The target was a HicA family toxin of a type II toxin-antitoxin system from Mucilaginibacter: MLTLTTHTLEKLEMLLKTSGYRVRYEKGNFKTGACLLQSSKMIVVNKFSNLESRIQSLVELLRELEIDHKQLDEKQIAFLHQLKQTNLQL

The starting design was a 93-residue minibinder: GYEVEVEVEDEDGKLEVNVSTDGDEILVIVEFEADGELYEILIKVNLEEGDREVQASSFRKDQKAEIESVEFEDNSVEADIRVNDQKVHLEVR

Predicted complex (target, then binder):
């Protein structure tokens, strides 16, 4: 079960950063929660989005990305597997 | 800092541009409406000497952003980005 907390958001951000992605929070009125600029490995998130939206956006991206497990520690691999098997409850 | 200009020929309102800079890396977020569709585009411009480039992506899965042309000058760039059937003209100087 994935808890919608700041701790969860931090784990998602760290998983992405360990995988080589830069996560940026930027101002805008864009409705979609996050954008992947794949050739730069950059993820841009709406700075004005709430915690639930941020978590949902990053989980969605992580489920779609092919993450190389070789860079991840044991806890991060377990977390990634949890993300792919868990539906978010909003 | 850098001056950023964005034009979208066929937009029918609500053109918004947000710019963020970190040294010579400029992020430009462009939002507009055209033909009843909302467009949400991320453009990354790098003006660092030896590593100049423009990249574009969309926040929306049903939109594909492609660079049509890029022209660099000393500390400036002009770029045309195509997003589905829309054209976004970018100038950074």
């Amino acid at each position: 079960m994935l808890t919608l907390t700041t701790h969860t958001l931090e784990k998602l951000e760290m998983l992405l950063k360990t995988s080589g992605y830069r996560v940026r929070y930027e101002k805008g009125n864009f409705k979609t929660g996050a954008c992947l600029l794949q050739s730069s490995k950059m993820i841009v998130v709406n700075k004005f989005s709430n915690l639930e939206s941020r978590i949902q956006s990053l989980v969605e991206l992580l489920r779609e990305l092919e993450i190389d497990h070789k860079q991840l520690d044991e806890k991060q691999i377990a977390f990634l597997h949890q993300l792919k098997q868990t539906n978010l409850q909003l | 800092g850098y001056e950023v200009e964005v034009e979208v020929e066929d937009e029918d309102g609500k053109l918004e541009v947000n710019v963020s800079t970190d040294g010579d890396e400029i992020l430009v977020i462009v939002e507009f409406e055209a033909d009843g569709e909302l467009y949400e585009i991320l453009i990354k411009v790098n003006l660092e000497e030896g590593d100049r480039e423009v990249q574009a992506s969309s926040f929306r899965k049903d939109q594909k952003a492609e660079i049509e042309s890029v022209e660099f000058e000393d500390n400036s760039v002009e770029a045309d980005i195509r997003v589905n059937d829309q054209k976004v003209h970018l100038e950074v100087r």

The site centred on the target's strand residues Cys35, Leu37, Met42 and Val44, which formed a nonpolar patch with Phe30. Around it lay the charged Arg22, Arg24 and Glu26, a loop from Lys27 to Gly33, and a short helix carrying Ser39 and Ser40. The binder met this surface with its second to fifth strands and the loop after them. All structures and outcomes were computed, with each effect judged by comparing predicted interfaces, and none was measured. Each variant was made from and compared with the template, the best design up to that point.

The first variant, N18D/A56P, changed binder Asn18, which grazed target Lys27 and Gly28, and binder Ala56, which grazed target Leu37. The modelled interface deteriorated sharply, and no reliable pose emerged. Proline lacks a backbone NH and may have disturbed the fifth strand, although the aspartate could also have contributed.

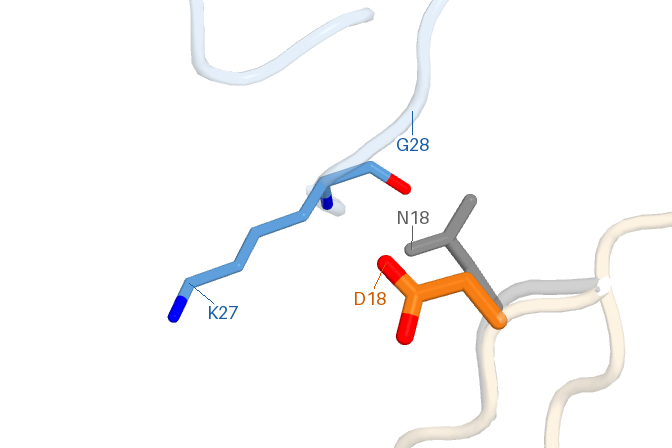
N18D overlaid on the template's pose near target Lys27 and Gly28, with the old side chain gray, the new one orange and target residues blue. The close-ups each come from a single predicted structure, whose polar contacts are dashed; only those that persist from model to model count as bonds in the text.

S20M/L27F replaced binder Ser20, hydrogen-bonded to target Glu26, and binder Leu27, which lay against target Glu26 and Met42. The predicted effect was strongly negative. The binder could not be placed with confidence, perhaps because larger side chains on neighbouring strands crowded the same spot.

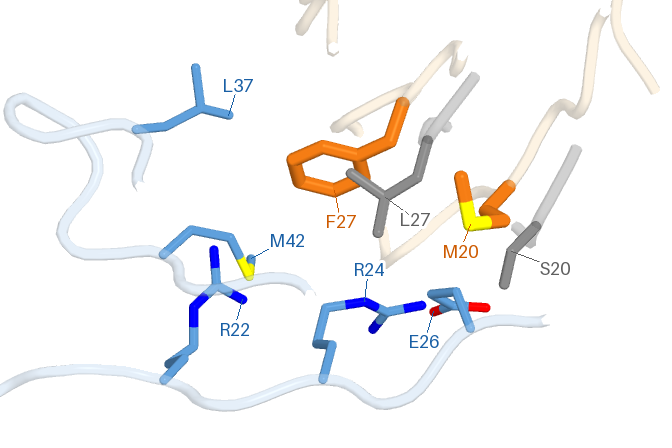
S20M/L27F with target Arg22, Arg24, Glu26, Leu37 and Met42.

E40T/Q55F altered both flanks of the interface. Binder Glu40 had hydrogen-bonded to the target loop at Lys31 and Thr32, and binder Gln55 to target Ser39 and Ser40. The pair was predicted to weaken binding greatly and left the pose uncertain. Threonine may have been too short to reach the loop, and a phenyl ring cannot replace an amide's hydrogen bonds.

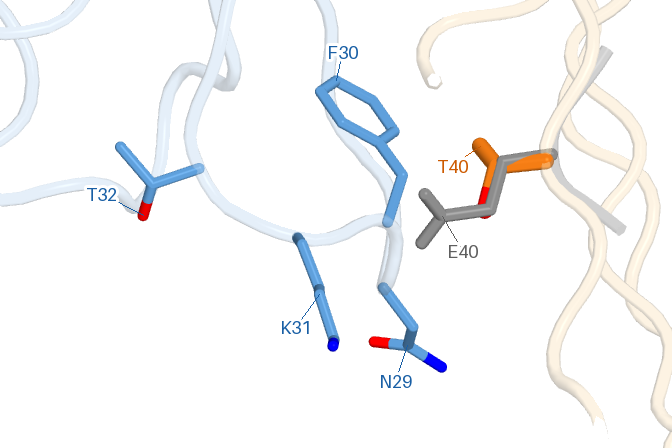
E40T beside target Asn29, Phe30, Lys31 and Thr32.

In E25D/F59H, the binder gave up Glu25, salt-bridged to target Arg22 and Arg24, and the loop residue Phe59, nestled among target Phe30, Thr32, Ala34, Cys35 and Val44. The modelled interface deteriorated severely, with no dependable pose. Histidine was plausibly too polar for that patch, while the shorter acid may have reached the arginines less well.

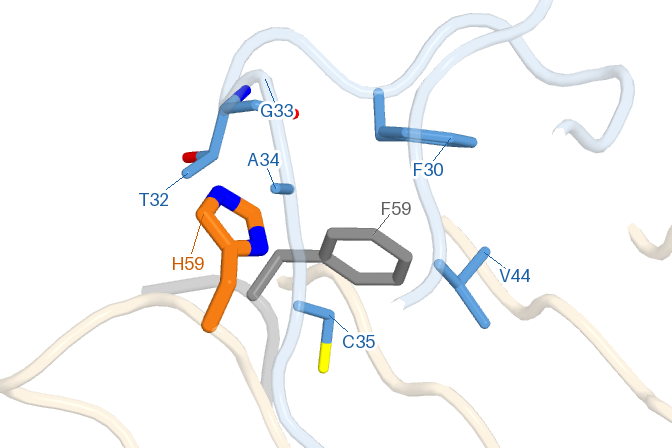
F59H overlaid on the template's pose among target Phe30, Ala34, Cys35 and Val44.

L27I/F59N put a small amide in place of the same ring and rearranged the branching of binder Leu27, next to target Glu26 and Met42. A large negative effect was predicted. No pose could be trusted, but the loss of nonpolar surface at binder position 59 was a likely contributor.

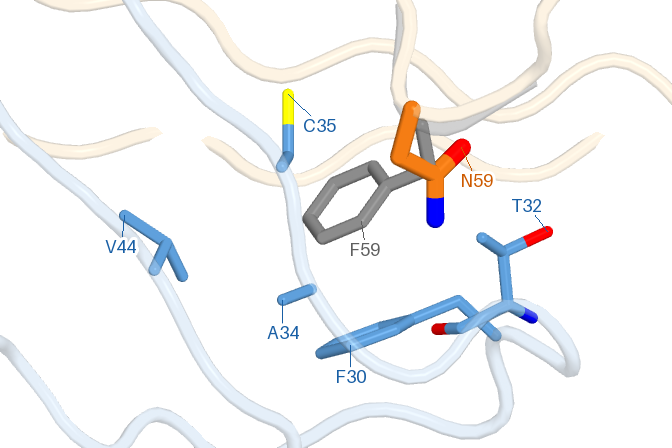
F59N on the template's pose with target Phe30, Thr32, Ala34, Cys35 and Val44.

E31G/Q55Y changed binder Glu31, which touched target Asn29 and Phe30 and hydrogen-bonded to their backbone, along with binder Gln55 beside the target serines. Binding was predicted to weaken markedly, and the binder's position became uncertain. Glycine removes side-chain contact and tends to loosen strands, and tyrosine may have been too bulky beside the helix.

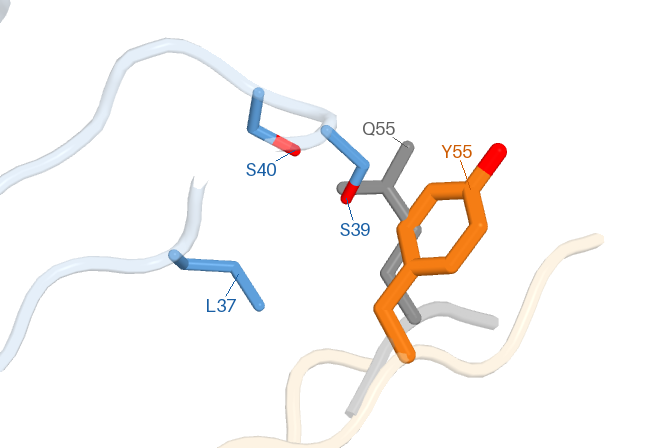
Q55Y with target Leu37, Ser39 and Ser40.

N18H/E25R placed a ring at binder Asn18, on the fringe of the target loop, and reversed the charge of binder Glu25, the partner of target Arg22 and Arg24. The predicted effect was heavily negative. No convincing pose remained, and repulsion among the arginines was a reasonable explanation.

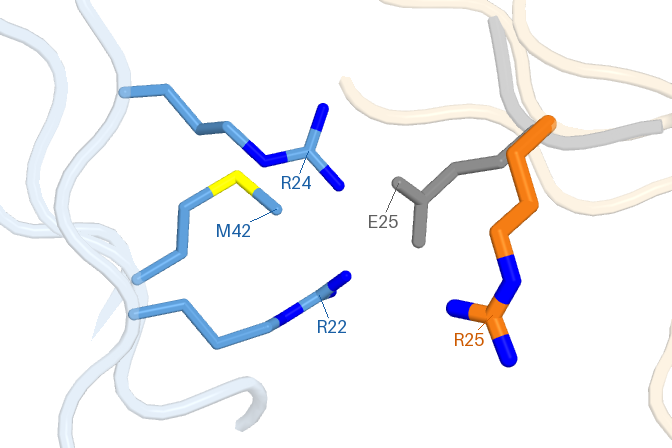
E25R overlaid on the template's pose near target Arg22, Arg24 and Met42.

E31M/Q55E removed the acid at binder Glu31, which had bonded to the backbone of target Asn29 and Phe30, and introduced one at binder Gln55, which had touched target Leu37, Ser39 and Ser40. The modelled interface improved, and this variant became the template. Binder Met31 kept the packing without the hydrogen bonds, while binder Glu55 bonded to the backbone of target Gln38, Ser39 and Ser40 and to the Ser40 side chain. Target Leu37 now rested against binder Leu42 and no longer against binder Ser57. A carboxylate suits the free NH groups at the start of a helix, which may explain the gain, although neither change was tested alone.

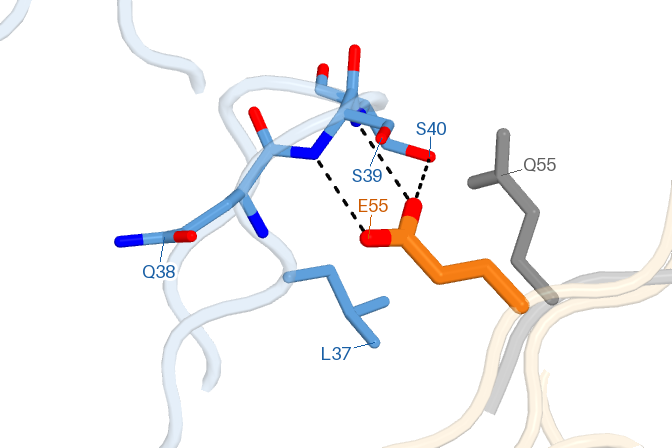
Q55E with target Leu37, Gln38, Ser39 and Ser40.

N18P/E55K changed binder Asn18, in light contact with target Lys27 to Asn29, and the new binder Glu55 at the target helix. This was predicted to weaken binding drastically, and the pose was unresolved. Lysine cannot accept hydrogen bonds from backbone NH groups, and proline may have distorted the second strand.

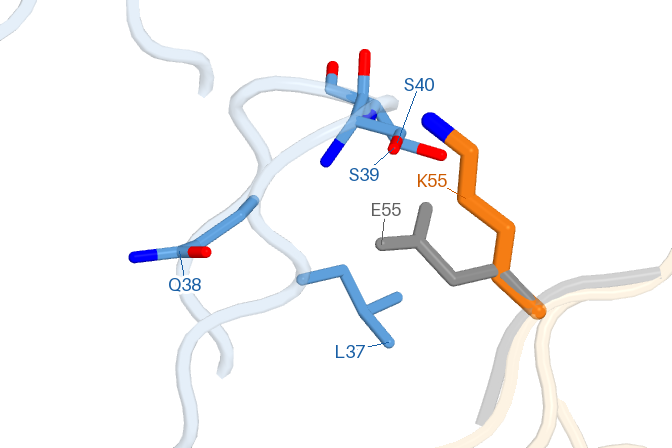
E55K on the template's pose beside target Leu37, Gln38, Ser39 and Ser40.

S20N/E25W replaced binder Ser20, bonded to target Glu26, and binder Glu25, which in this template paired with target Arg22. The modelled interface deteriorated. Binder Asn20 merely rested against target Glu26, binder Trp25 lay on target Arg22 and Met42, and binder Asp22 and Leu27 gained contact with target Arg24. The added packing apparently did not repay the lost hydrogen bond and salt bridge.

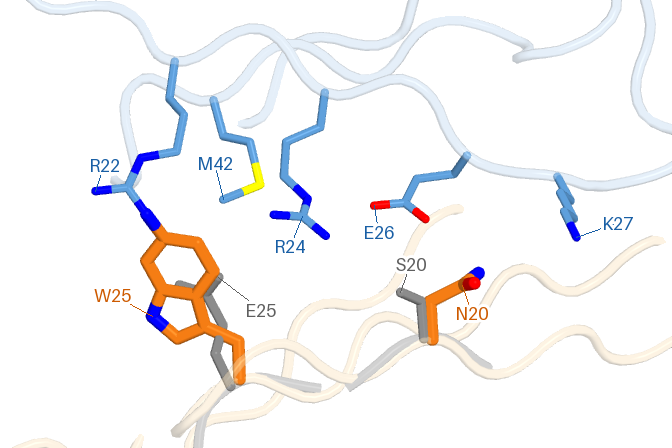
S20N/E25W with target Arg22, Arg24, Glu26 and Met42.

N18Q/M31N lengthened binder Asn18, at the edge of the target loop, and replaced binder Met31, which leaned on target Asn29 and Phe30. The predicted effect was about neutral, and the template was kept. Binder Gln18 only brushed target Lys27 and Gly28, while binder Asn31 hydrogen-bonded to the backbone of target Asn29. That bond may have offset the lost packing.

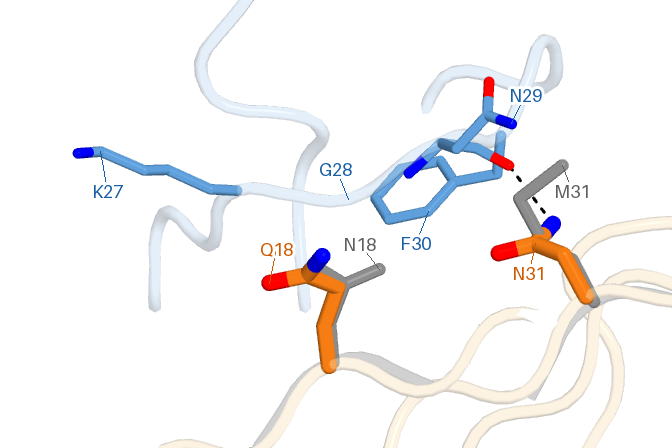
N18Q/M31N with target Lys27, Gly28, Asn29 and Phe30.

M31Y/S58D changed the same methionine together with binder Ser58, which scarcely reached target Cys35. The modelled interface deteriorated greatly and gave no reliable pose. A rigid ring may have fitted poorly against the target loop, or aspartate may have unsettled the binder's fifth strand.

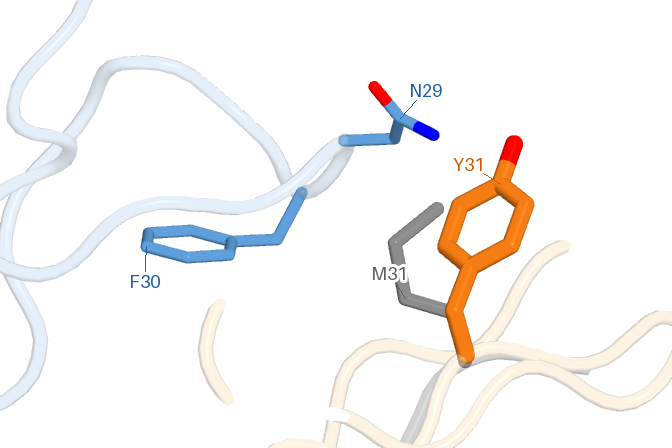
M31Y overlaid on the template's pose beside target Asn29 and Phe30.

L27M/F59Q put flexible side chains at binder Leu27, against target Glu26 and Met42, and binder Phe59, against target Phe30, Ala34, Cys35 and Val44. Much weaker binding was predicted, with the arrangement of the complex left in doubt. Glutamine, although longer than asparagine, was probably still a poor match for the nonpolar patch.

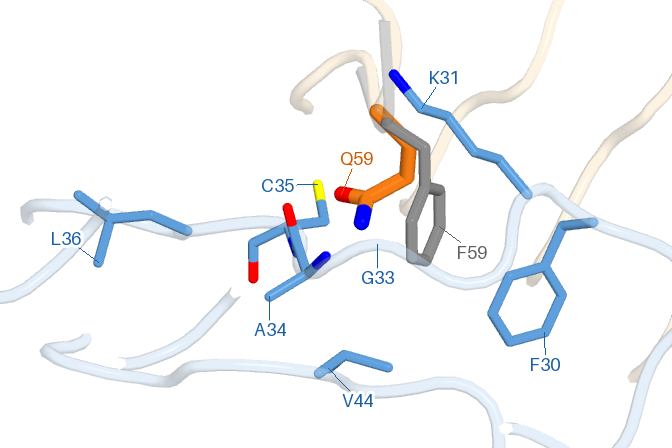
F59Q on the template's pose among target Phe30, Ala34, Cys35 and Val44.

N18W/F59Y enlarged binder Asn18, which skimmed the target loop, and added a hydroxyl to binder Phe59 in the nonpolar patch. The predicted effect was strongly negative, and no pose was credible. Burying a hydroxyl may have been costly, but the tryptophan could equally have obstructed the loop.

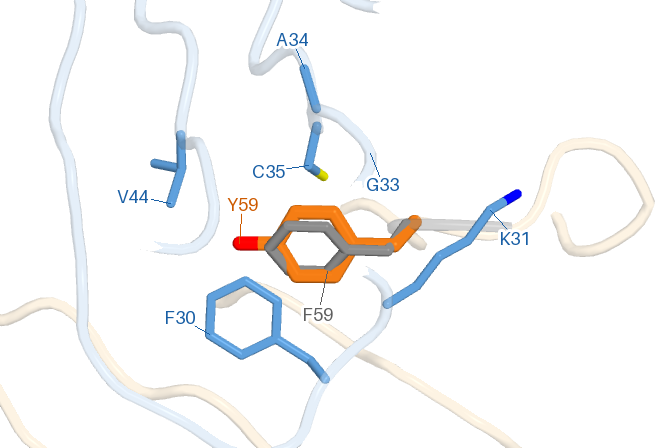
F59Y overlaid on the template's pose with target Phe30, Gly33, Ala34, Cys35 and Val44.

E40R/K61F replaced binder Glu40, which touched target Phe30 and Lys31 and bonded to the latter's backbone, and binder Lys61, salt-bridged to target Glu64. The modelled interface deteriorated sharply. Binder Arg40 still touched target Phe30 and bonded to the Thr32 backbone but lost Lys31, while binder Phe61 lay against target Glu60. A positive charge near target Lys31 and the missing salt bridge could both have contributed.

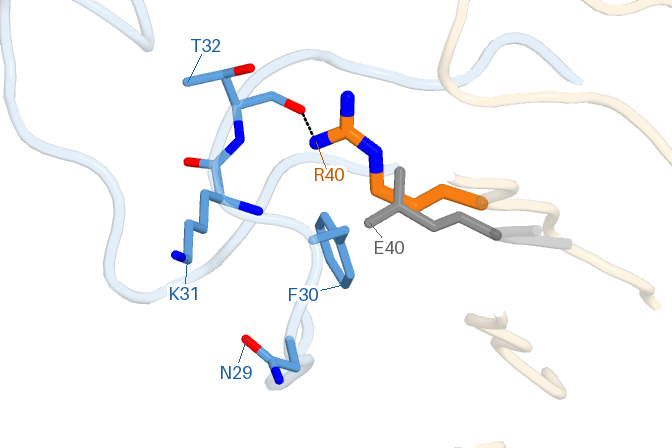
E40R with target Asn29, Phe30, Lys31 and Thr32.

S57N/S76G changed binder Ser57, hydrogen-bonded to the backbone of target Leu36, and binder Ser76, a seventh-strand residue with no lasting target contact. The pair was predicted to strengthen binding and was carried forward. Binder Asn57 kept the backbone bond and added packing against target Cys35, and binder Lys61 formed a salt bridge with target Glu60. The longer polar side chain may have filled the interface better. Binder Gly76 made no steady contact, although an indirect contribution could not be excluded.

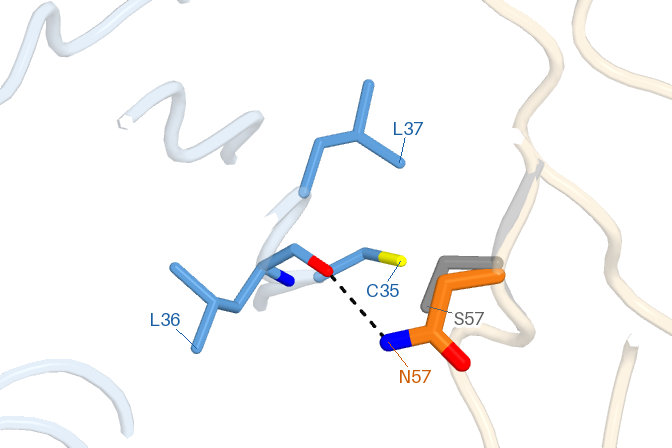
S57N with target Cys35, Leu36 and Leu37.

I29L/F59L placed leucine at binder Ile29 and Phe59, both of which touched target Phe30, with the ring also covering target Thr32, Ala34, Cys35 and Val44. The predicted effect was large and negative. Both leucines kept contact with target Phe30. Binder Leu59 also touched target Thr32 and Cys35 and made a backbone hydrogen bond to the former, but no longer reached target Ala34 or Val44. This suggested that the patch needed the ring's size and shape as well as its nonpolar character.

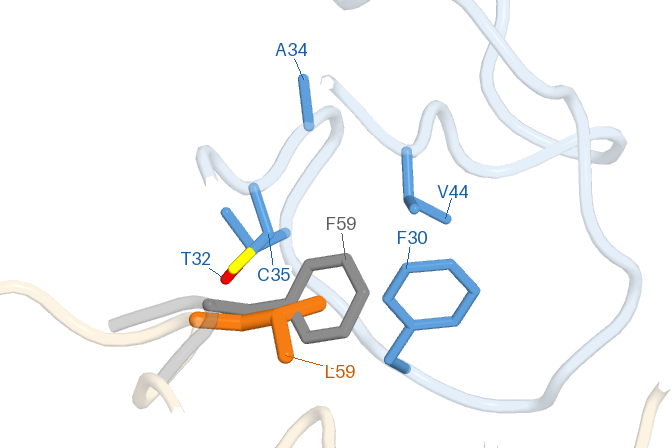
F59L with target Phe30, Thr32, Ala34, Cys35 and Val44.

E40D/K44L shortened binder Glu40, bonded to target Lys31 and Thr32, and replaced binder Lys44, which lay across target Leu37 and Met42, bonded to Ser40 and sat close to the like-charged Arg22. The modelled interface improved, making this variant the template. Binder Asp40 held on to target Phe30 and Lys31 but lost Thr32, and binder Leu44 covered target Leu37 and Met42. Nearby, binder Asn18 gained a bond to the backbone of target Lys27, binder Ser20 switched from target Glu26 to Arg24, and binder Leu27 moved from target Met42 to Val44. Leucine plausibly preserved the packing while relieving repulsion, though the two changes were not separated.

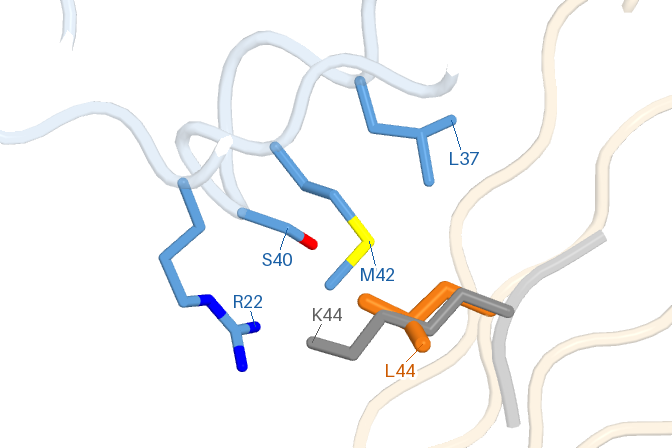
K44L with target Arg22, Leu37, Ser40 and Met42.

E16G/I29L changed binder Glu16, hydrogen-bonded to target Asn29, and binder Ile29, which now touched target Glu26 and Phe30. Binding was predicted to weaken. Binder Gly16 had no persistent target contact, and binder Leu29 retained only target Phe30. Either loss might account for the result, as might the lower strand preference of both new residues.

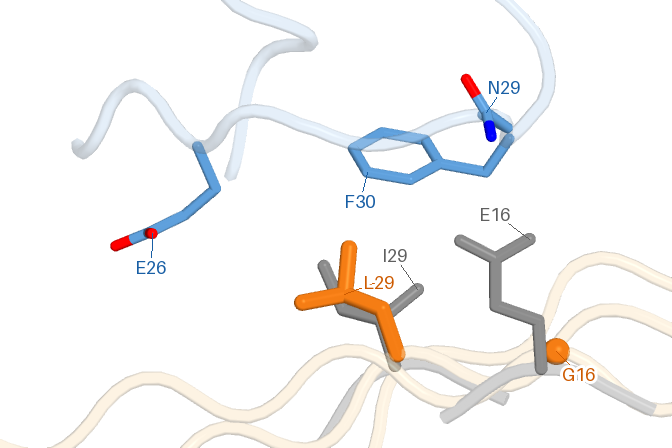
E16G/I29L with target Glu26, Asn29 and Phe30.

The best design overall carried E31M/E40D/K44L/Q55E/S57N/S76G. Its modelled interface was greatly improved over the start and was predicted with confidence. Its sequence was: GYEVEVEVEDEDGKLEVNVSTDGDEILVIVMFEADGELYDILILVNLEEGDREVEANSFRKDQKAEIESVEFEDNGVEADIRVNDQKVHLEVR

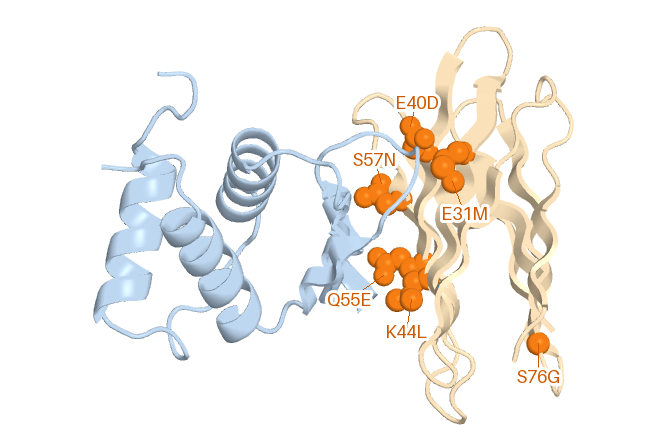
The final complex, with the target pale blue, the binder pale orange and the side chains that differ from the start as orange spheres.

Taken together, the predictions favored a nonpolar centre ringed by well-placed polar groups, although the paired changes left each position's role an inference. At the centre, they favored phenylalanine at binder position 59, against target Phe30, Ala34, Cys35 and Val44. Every variant with histidine, asparagine, glutamine, tyrosine or leucine there fared far worse. Aliphatic side chains at binder positions 27, 29, 42 and 44 completed the cover of target Phe30, Cys35, Leu37, Met42 and Val44.

At the rim, the predictions favored acids on the binder: Glu55 at the start of the target's short helix, Asp40 by target Lys31 and Glu25 opposite target Arg22. Binder Asn57 suited the backbone of target Leu36, binder Lys61 paired with target Glu60, and binder Glu16, Asn18, Ser20 and Glu53 supplied further hydrogen bonds. Binder position 31 appeared to accept methionine or asparagine. The disfavored variants carried positive charge at binder position 25, 40 or 55, aromatic rings at rim positions such as 18, 25, 31 and 55, or proline or glycine in the strands that met the target.